Client: How does a nanobody grip a site where greasy strand side chains lie among charged residues, beside a glycine-rich tail that offers little but backbone? The target is a bacterial thiamin biosynthesis sulfur carrier protein.

Target sequence: MLTLTVNGKTRTYHNLASLSDLLQQLQFDPERVAIEYNGTIVTRDRFATTALHTGDRVEIVQFVGGG

Starting nanobody: EVQLVESGGGLVKPGGSLRLSCAASGFTVSGYLMAWFRQAPGKEREFVSAIYRPGVTDFARSVKGRFTISRDNAKNSLYLQMNSLRAEDTAVYYCAAFPGFGGSYSGGSENYWGQGTLVTVSS

Co-folded model of the target and the binder:
Amino acid sequence: MLTLTVNGKTRTYHNLASLSDLLQQLQFDPERVAIEYNGTIVTRDRFATTALHTGDRVEIVQFVGGG
Amino acid sequence: EVQLVESGGGLVKPGGSLRLSCAASGFTVSGYLMAWFRQAPGKEREFVSAIYRPGVTDFARSVKGRFTISRDNAKNSLYLQMNSLRAEDTAVYYCAAFPGFGGSYSGGSENYWGQGTLVTVSS
């Protein structure tokens, strides 16, 4: 159980370990997003290896379907 | 008005190189996440490359190591250098601009797309 701030909204998430897991729960395509993790841009080859912790801030921009 | 105009597409043989240009007007490229996408006939538009800020770039796995992306803020332009081209790189290439992180990035909230430039890689 993790408490994250995603795009400015703080919520509790279950069964997450990485940015890839977060994208899967949000149903975002990892090939169509840009991510800033705690102020640092994370390239898509690092999504599966970037671990999440309570208090983390994640900003996600969708490239296509941008809405 | 906002405009993105791509150029530099053409016919090239496999193994060849092309440099695509994208001239932006009506907004400042440095205030946006700038990216290239492509769409082959009968396929969905797919991500190619993005430049998030100087020295911070990202690539689709299929083009990593062959393509490079750059931005010239003085000319308000985005570039895609394509090397070692393959037949599967044949597509219409689009320049795109996306709002920055947090929605507070300069340049507003809308996505912008160009009309595309055709790249054909064929013997």

Consultant: Such a site presents nonpolar surface to cover and polar groups that need partners once water is displaced. Every structure and outcome here comes from computation, with no affinity measured. We compare each mutant with the template, meaning the best design so far, and number each chain sequentially, without an antibody scheme.

Client: If R53K and F101Y were the only differences from the starting nanobody, would binding remain the same?

Consultant: No, it is predicted to decrease. In the template, R53 in CDR2 forms a salt bridge with target E36, while F101 in CDR3 covers target A34, I35, E36, I41, E59 and V61. The mutant cannot be placed reliably, so its contacts are unknown and neither mutation can be singled out.

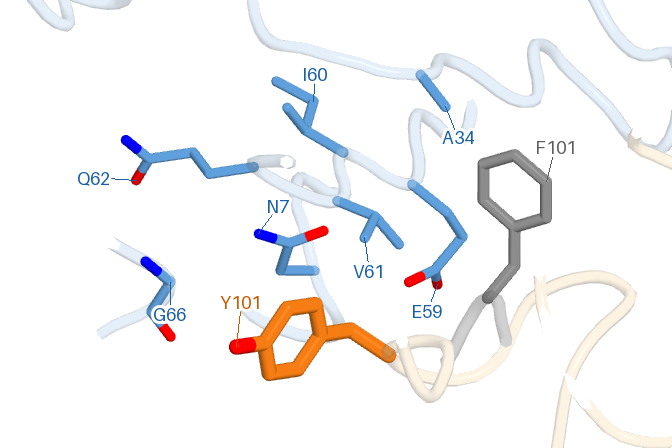
F101Y overlaid on the template's pose near target A34, E59 and V61, with the old side chain gray, the new one orange and target residues blue. Only one of the repeated predictions is pictured each time, with dashes for its possible hydrogen bonds; some don't hold up in repeat predictions, and the text doesn't count them.

Client: If you tried F101K alone, what would you anticipate?

Consultant: A decline in predicted binding, again without a trustworthy pose. Lysine probably suits this patch poorly because it replaces a broad nonpolar ring with a flexible chain whose charge prefers water.

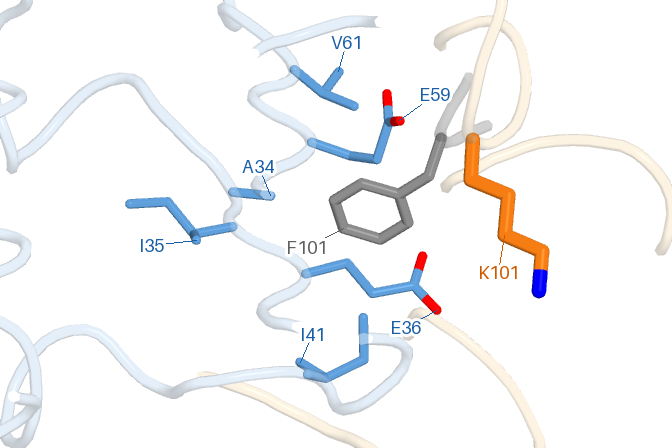
F101K with target A34, I35, E36, I41, E59 and V61.

Client: Do Y52L and G102K compromise binding?

Consultant: No, the prediction matches the template, which we keep. Leucine retains the tyrosine's contact with target I41 but loses A34. Lysine gives up the glycine's backbone hydrogen bond to target E59 and finds no lasting partner. Both lost contacts appear dispensable here.

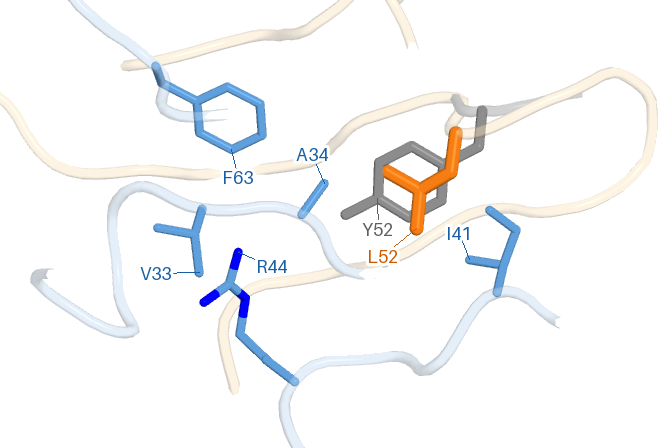
Y52L with target A34, I41 and R44.

Client: With F98Y and P99V, would binding stay the same?

Consultant: Yes, it is expected to stay about level, so neither is kept. Tyrosine preserves the contact with target F63, adds V61 and hydrogen-bonds to the V64 backbone. Binder position 99 only grazes target V61 either way. The extra contacts bring no evident benefit.

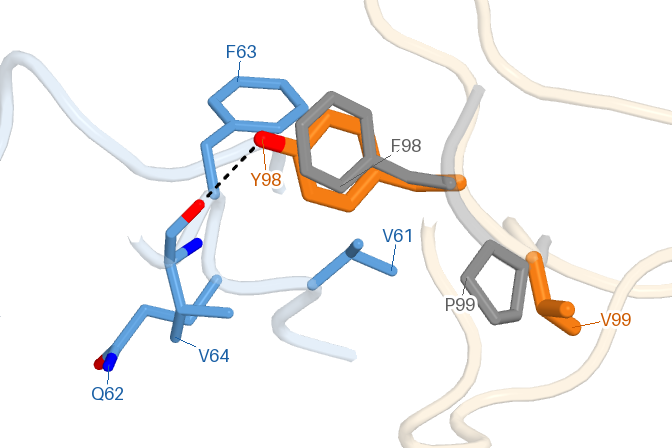
F98Y and P99V with target V61, Q62, F63 and V64.

Client: What would you expect from V56L?

Consultant: Essentially no predicted change. Either side chain rests against target I41 from CDR2. Binder W113 also picks up target G66, but the template stands.

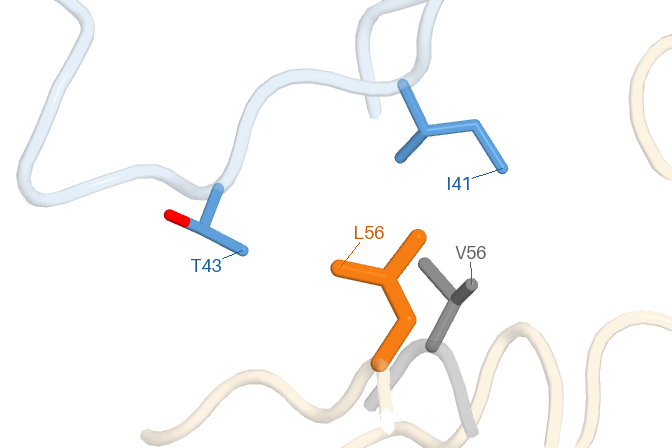
V56L with target I41 and T43.

Client: Do L33I and Y105G weaken binding?

Consultant: No, they improve it in the model, and both enter the template. Isoleucine in CDR1 meets target V61 and F63 just as leucine does, and binder position 105 has no stable target contact before or after. Binder W113 gains target G66, but that also happens with V56L, so the contacts don't explain the gain or say which mutation supplies it.

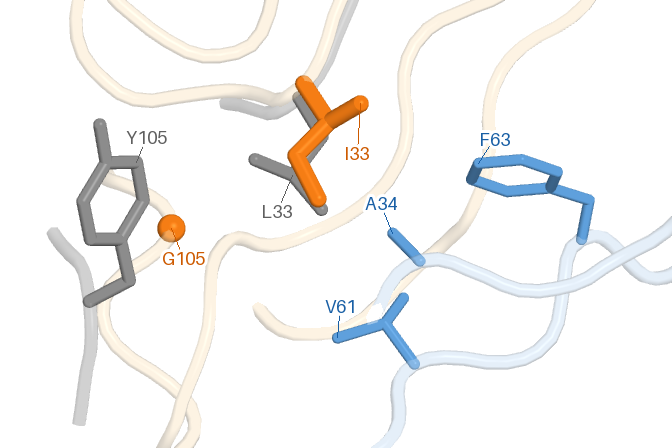
L33I and Y105G with target A34, V61 and F63.

Client: If R53L were the only change to this new template, would binding hold steady?

Consultant: Yes, predicted binding is about the same, and arginine stays. Leucine loses the salt bridge to target E36 and the contact with I41, which binder P54 now touches. Binder R45 also loses a hydrogen bond to the target G66 backbone. The salt bridge seems to contribute little, perhaps because water competes well for both charges.

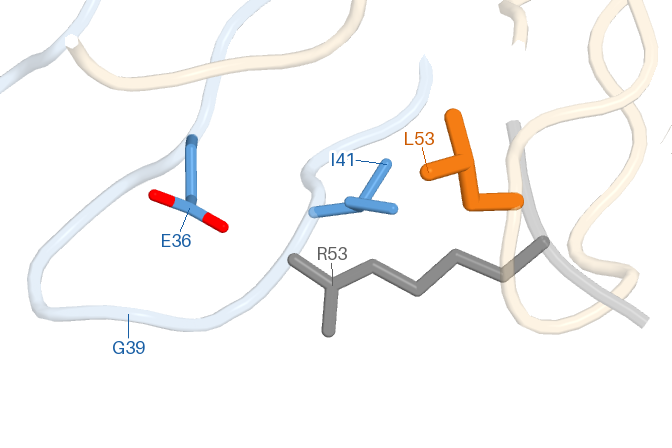
R53L with target E36, G39 and I41.

Client: What outcome would you anticipate for G100V with F101K?

Consultant: A large predicted decline, with no dependable pose. In the template, G100 merely brushes target V61, while F101 spreads across the strands. Lysine is already unfavorable alone in the starting design. Valine might also restrict the loop, but its share isn't isolated.

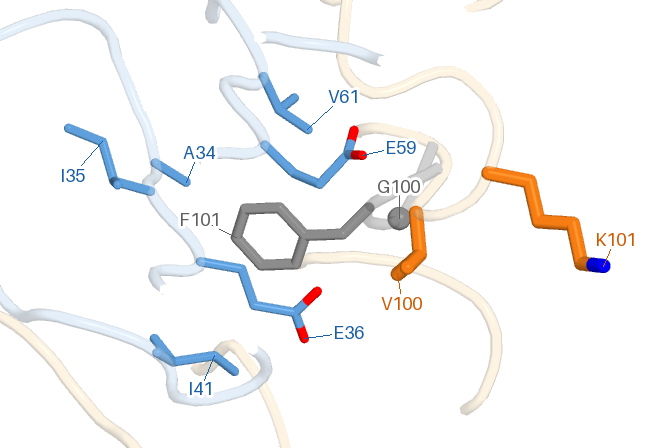
G100V and F101K overlaid on the template's pose, with target A34, I35, E36, I41, E59 and V61.

Client: Do F98N and S109A compromise binding?

Consultant: No, they are a predicted improvement, and both carry forward. Asparagine keeps the contact with target F63, adds V61 and hydrogen-bonds to the Q62 backbone. Binder position 109 makes no persistent contact in either form. Nearby, binder A35 gains target F63 and binder F37 gains target R32, while binder E46 approaches the like-charged target E31. Binder I33, R45 and F47 lose links to target V61, R32 and F63, respectively. A compact amide may let the surfaces settle differently, though the credit belongs to the pair.

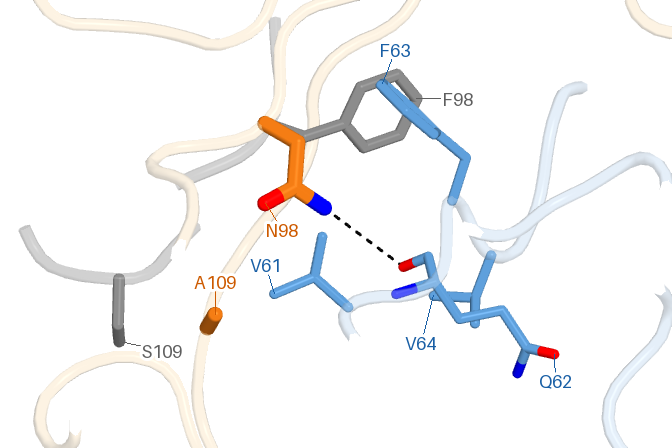
F98N and S109A with target V61, Q62, F63 and V64.

Client: Would N111G alone leave binding unchanged?

Consultant: No, computed binding falls sharply. N111 in CDR3 lies against target F63 and V64 and hydrogen-bonds to the V64 backbone. Glycine maintains none of this, and binder F47 loses its backbone hydrogen bond to target E31. The asparagine plausibly secures the start of the target's tail.

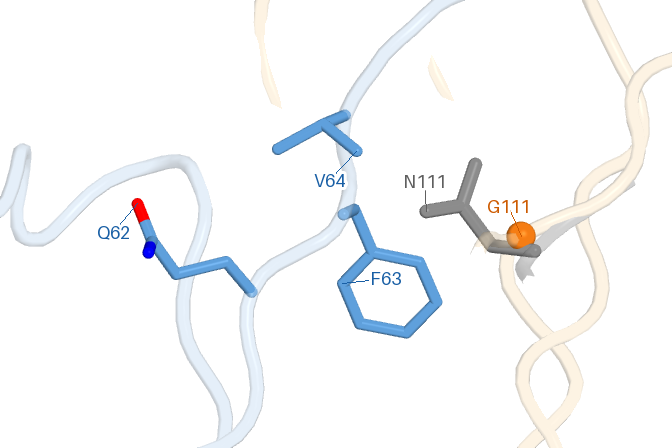
N111G with target Q62, F63 and V64.

Client: And what would you expect from N111I?

Consultant: A steep decline in predicted binding. Isoleucine still touches target F63 but loses V64, and its side chain cannot hydrogen-bond. The bond from binder F47 to target E31 disappears again. Nonpolar bulk seems a poor substitute for the amide.

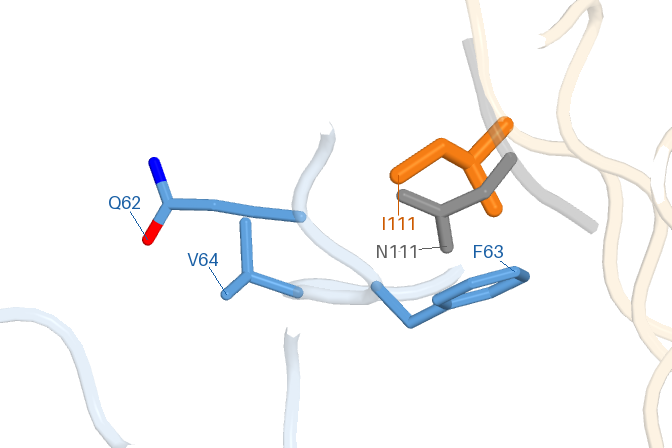
N111I with target Q62, F63 and V64.

Client: Does G102A with N111D impair binding?

Consultant: Yes, the prediction is weaker. Alanine loses the glycine's faint contact with target E59. Aspartate touches target F63 and is modelled with hydrogen bonds to the V64 and G65 backbone, while binder A35 loses target F63 and binder R45 loses its bond to target G66. Partly burying a charge may cost more than those new bonds repay, but the alanine could also be responsible.

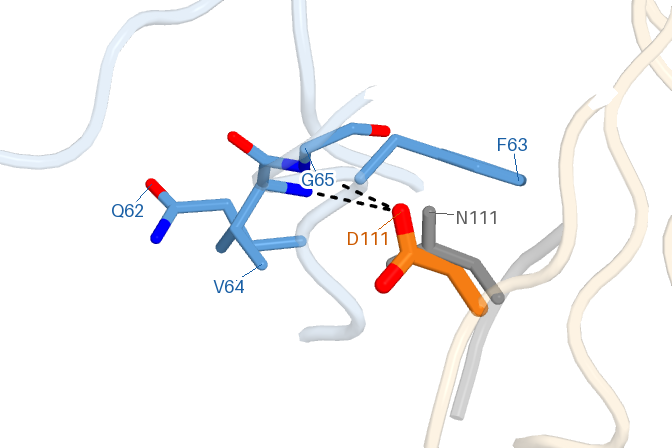
N111D with target Q62, F63, V64 and G65.

Client: If N98F and N111S were the only differences, would binding remain the same?

Consultant: Yes, roughly, according to the prediction, so the template stays. Phenylalanine keeps target F63 but loses V61 and the Q62 hydrogen bond, and serine only skims target V64. Meanwhile, binder I33, R45 and F47 recover their earlier contacts with target V61, R32 and F63. That arrangement may compensate, suggesting that the need for N111 depends on its neighbors.

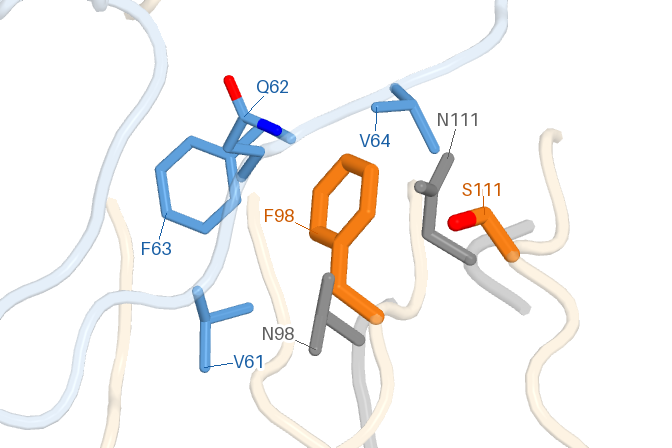
N98F and N111S with target V61, Q62, F63 and V64.

Client: If you tried A35M, what would happen?

Consultant: Predicted binding drops a long way. Both side chains contact target F63, but with methionine, binder F37 loses target R32 and binder R45 no longer lies against target G66. Binder F101 does regain target I41. I infer that there is little room beside target F63, and a longer side chain disturbs the fit around it.

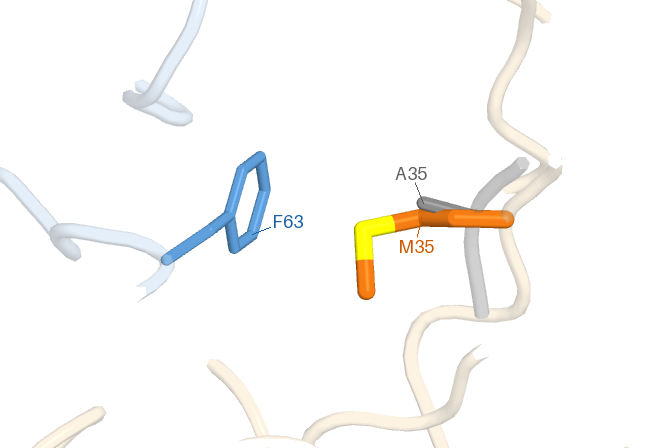
A35M with target F63.

Client: Do N98W and F101I compromise binding?

Consultant: Yes, severely in the model. Tryptophan touches target F63 but gives up V61 and the Q62 hydrogen bond, and binder A35 loses target F63. Isoleucine reaches most of the phenylalanine's patch, trading target E59 for I41. Crowding at 98 or the missing flat ring at 101 could each matter, and this mutant cannot separate them.

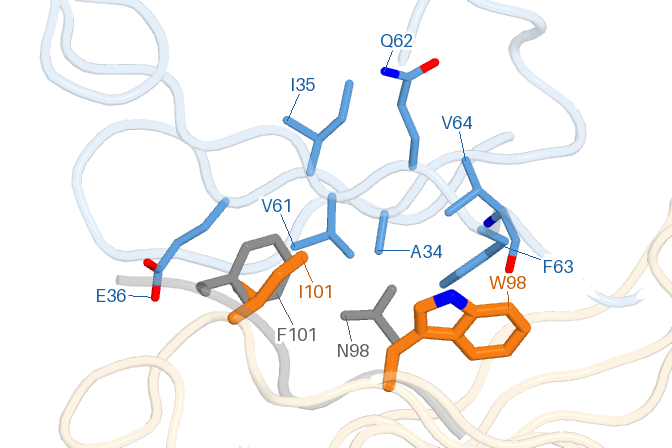
N98W and F101I with target A34, I35, E36, V61, Q62, F63 and V64.

Client: Would binding be the same with F101R and N111M?

Consultant: No, it is predicted to be far weaker, and the nanobody shifts on the target. Arginine finds no stable hold on the strands. Methionine retains target F63 but loses V64 and its backbone hydrogen bond. Two anchoring points appear to be disrupted together.

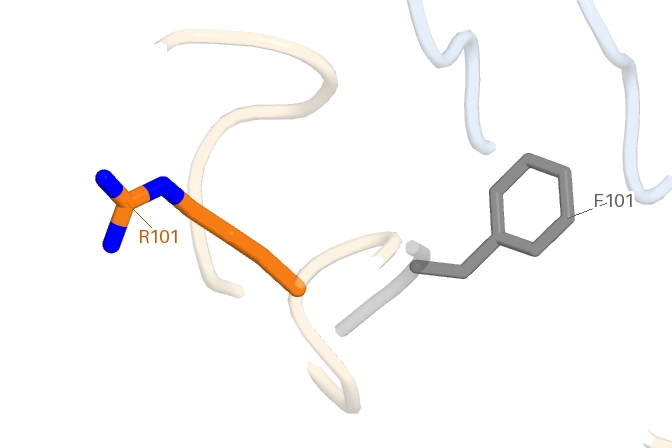
F101R with the template overlaid on the mutant's pose and no target residue near enough to draw.

Client: What would you anticipate from D58E?

Consultant: An improvement in predicted binding, and it joins the template. From CDR2, either acid touches target T43 and R44, forming both a salt bridge and a backbone hydrogen bond with R44. Aspartate also sits close to the negative target D45, whereas glutamate does not. The extra methylene probably eases that repulsion while preserving the attraction. The gain comes despite losing binder K64's salt bridge to target D45 and binder R45's hydrogen bond to target G66.

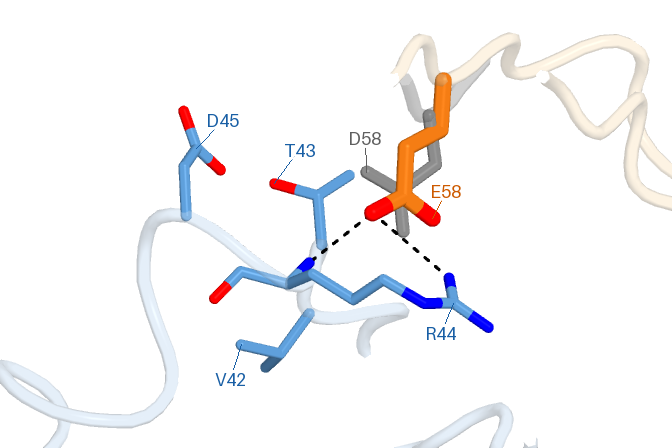
D58E with target V42, T43, R44 and D45.

Client: Which design ranks highest overall?

Consultant: The one carrying L33I, D58E, F98N, Y105G and S109A. It is predicted to bind far better than the start, with moderate confidence in its modelled interface.

Its sequence is: EVQLVESGGGLVKPGGSLRLSCAASGFTVSGYIMAWFRQAPGKEREFVSAIYRPGVTEFARSVKGRFTISRDNAKNSLYLQMNSLRAEDTAVYYCAANPGFGGSGSGGAENYWGQGTLVTVSS

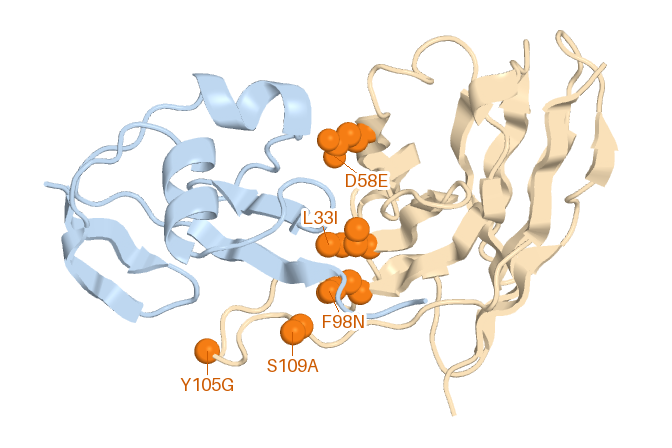
The final complex, with the target pale blue, the binder pale orange and side chains that differ from the start as orange spheres.

Client: So what does this target want from a binder?

Consultant: The predictions favor a close fit around target F63, supplied by binder I33, A35, F37, A96, N98, N111 and W113, with position 35 kept small. They favor phenylalanine at binder 101 across the strands, and compact amides at 98 and 111 to engage the backbone of target Q62 and V64, although phenylalanine at 98 with serine at 111 does about as well. At binder 58, they prefer glutamate, which pairs with target R44 while staying clear of target D45.

Binder positions 52, 53 and 56 seem more forgiving, each tolerating leucine. The predictions argue against a positive charge at binder 101, bulk at 35, and glycine or a purely nonpolar side chain at 111 while 98 is asparagine. They also give no reason to chase extra contacts for their own sake, since fit and charge placement appear to matter more.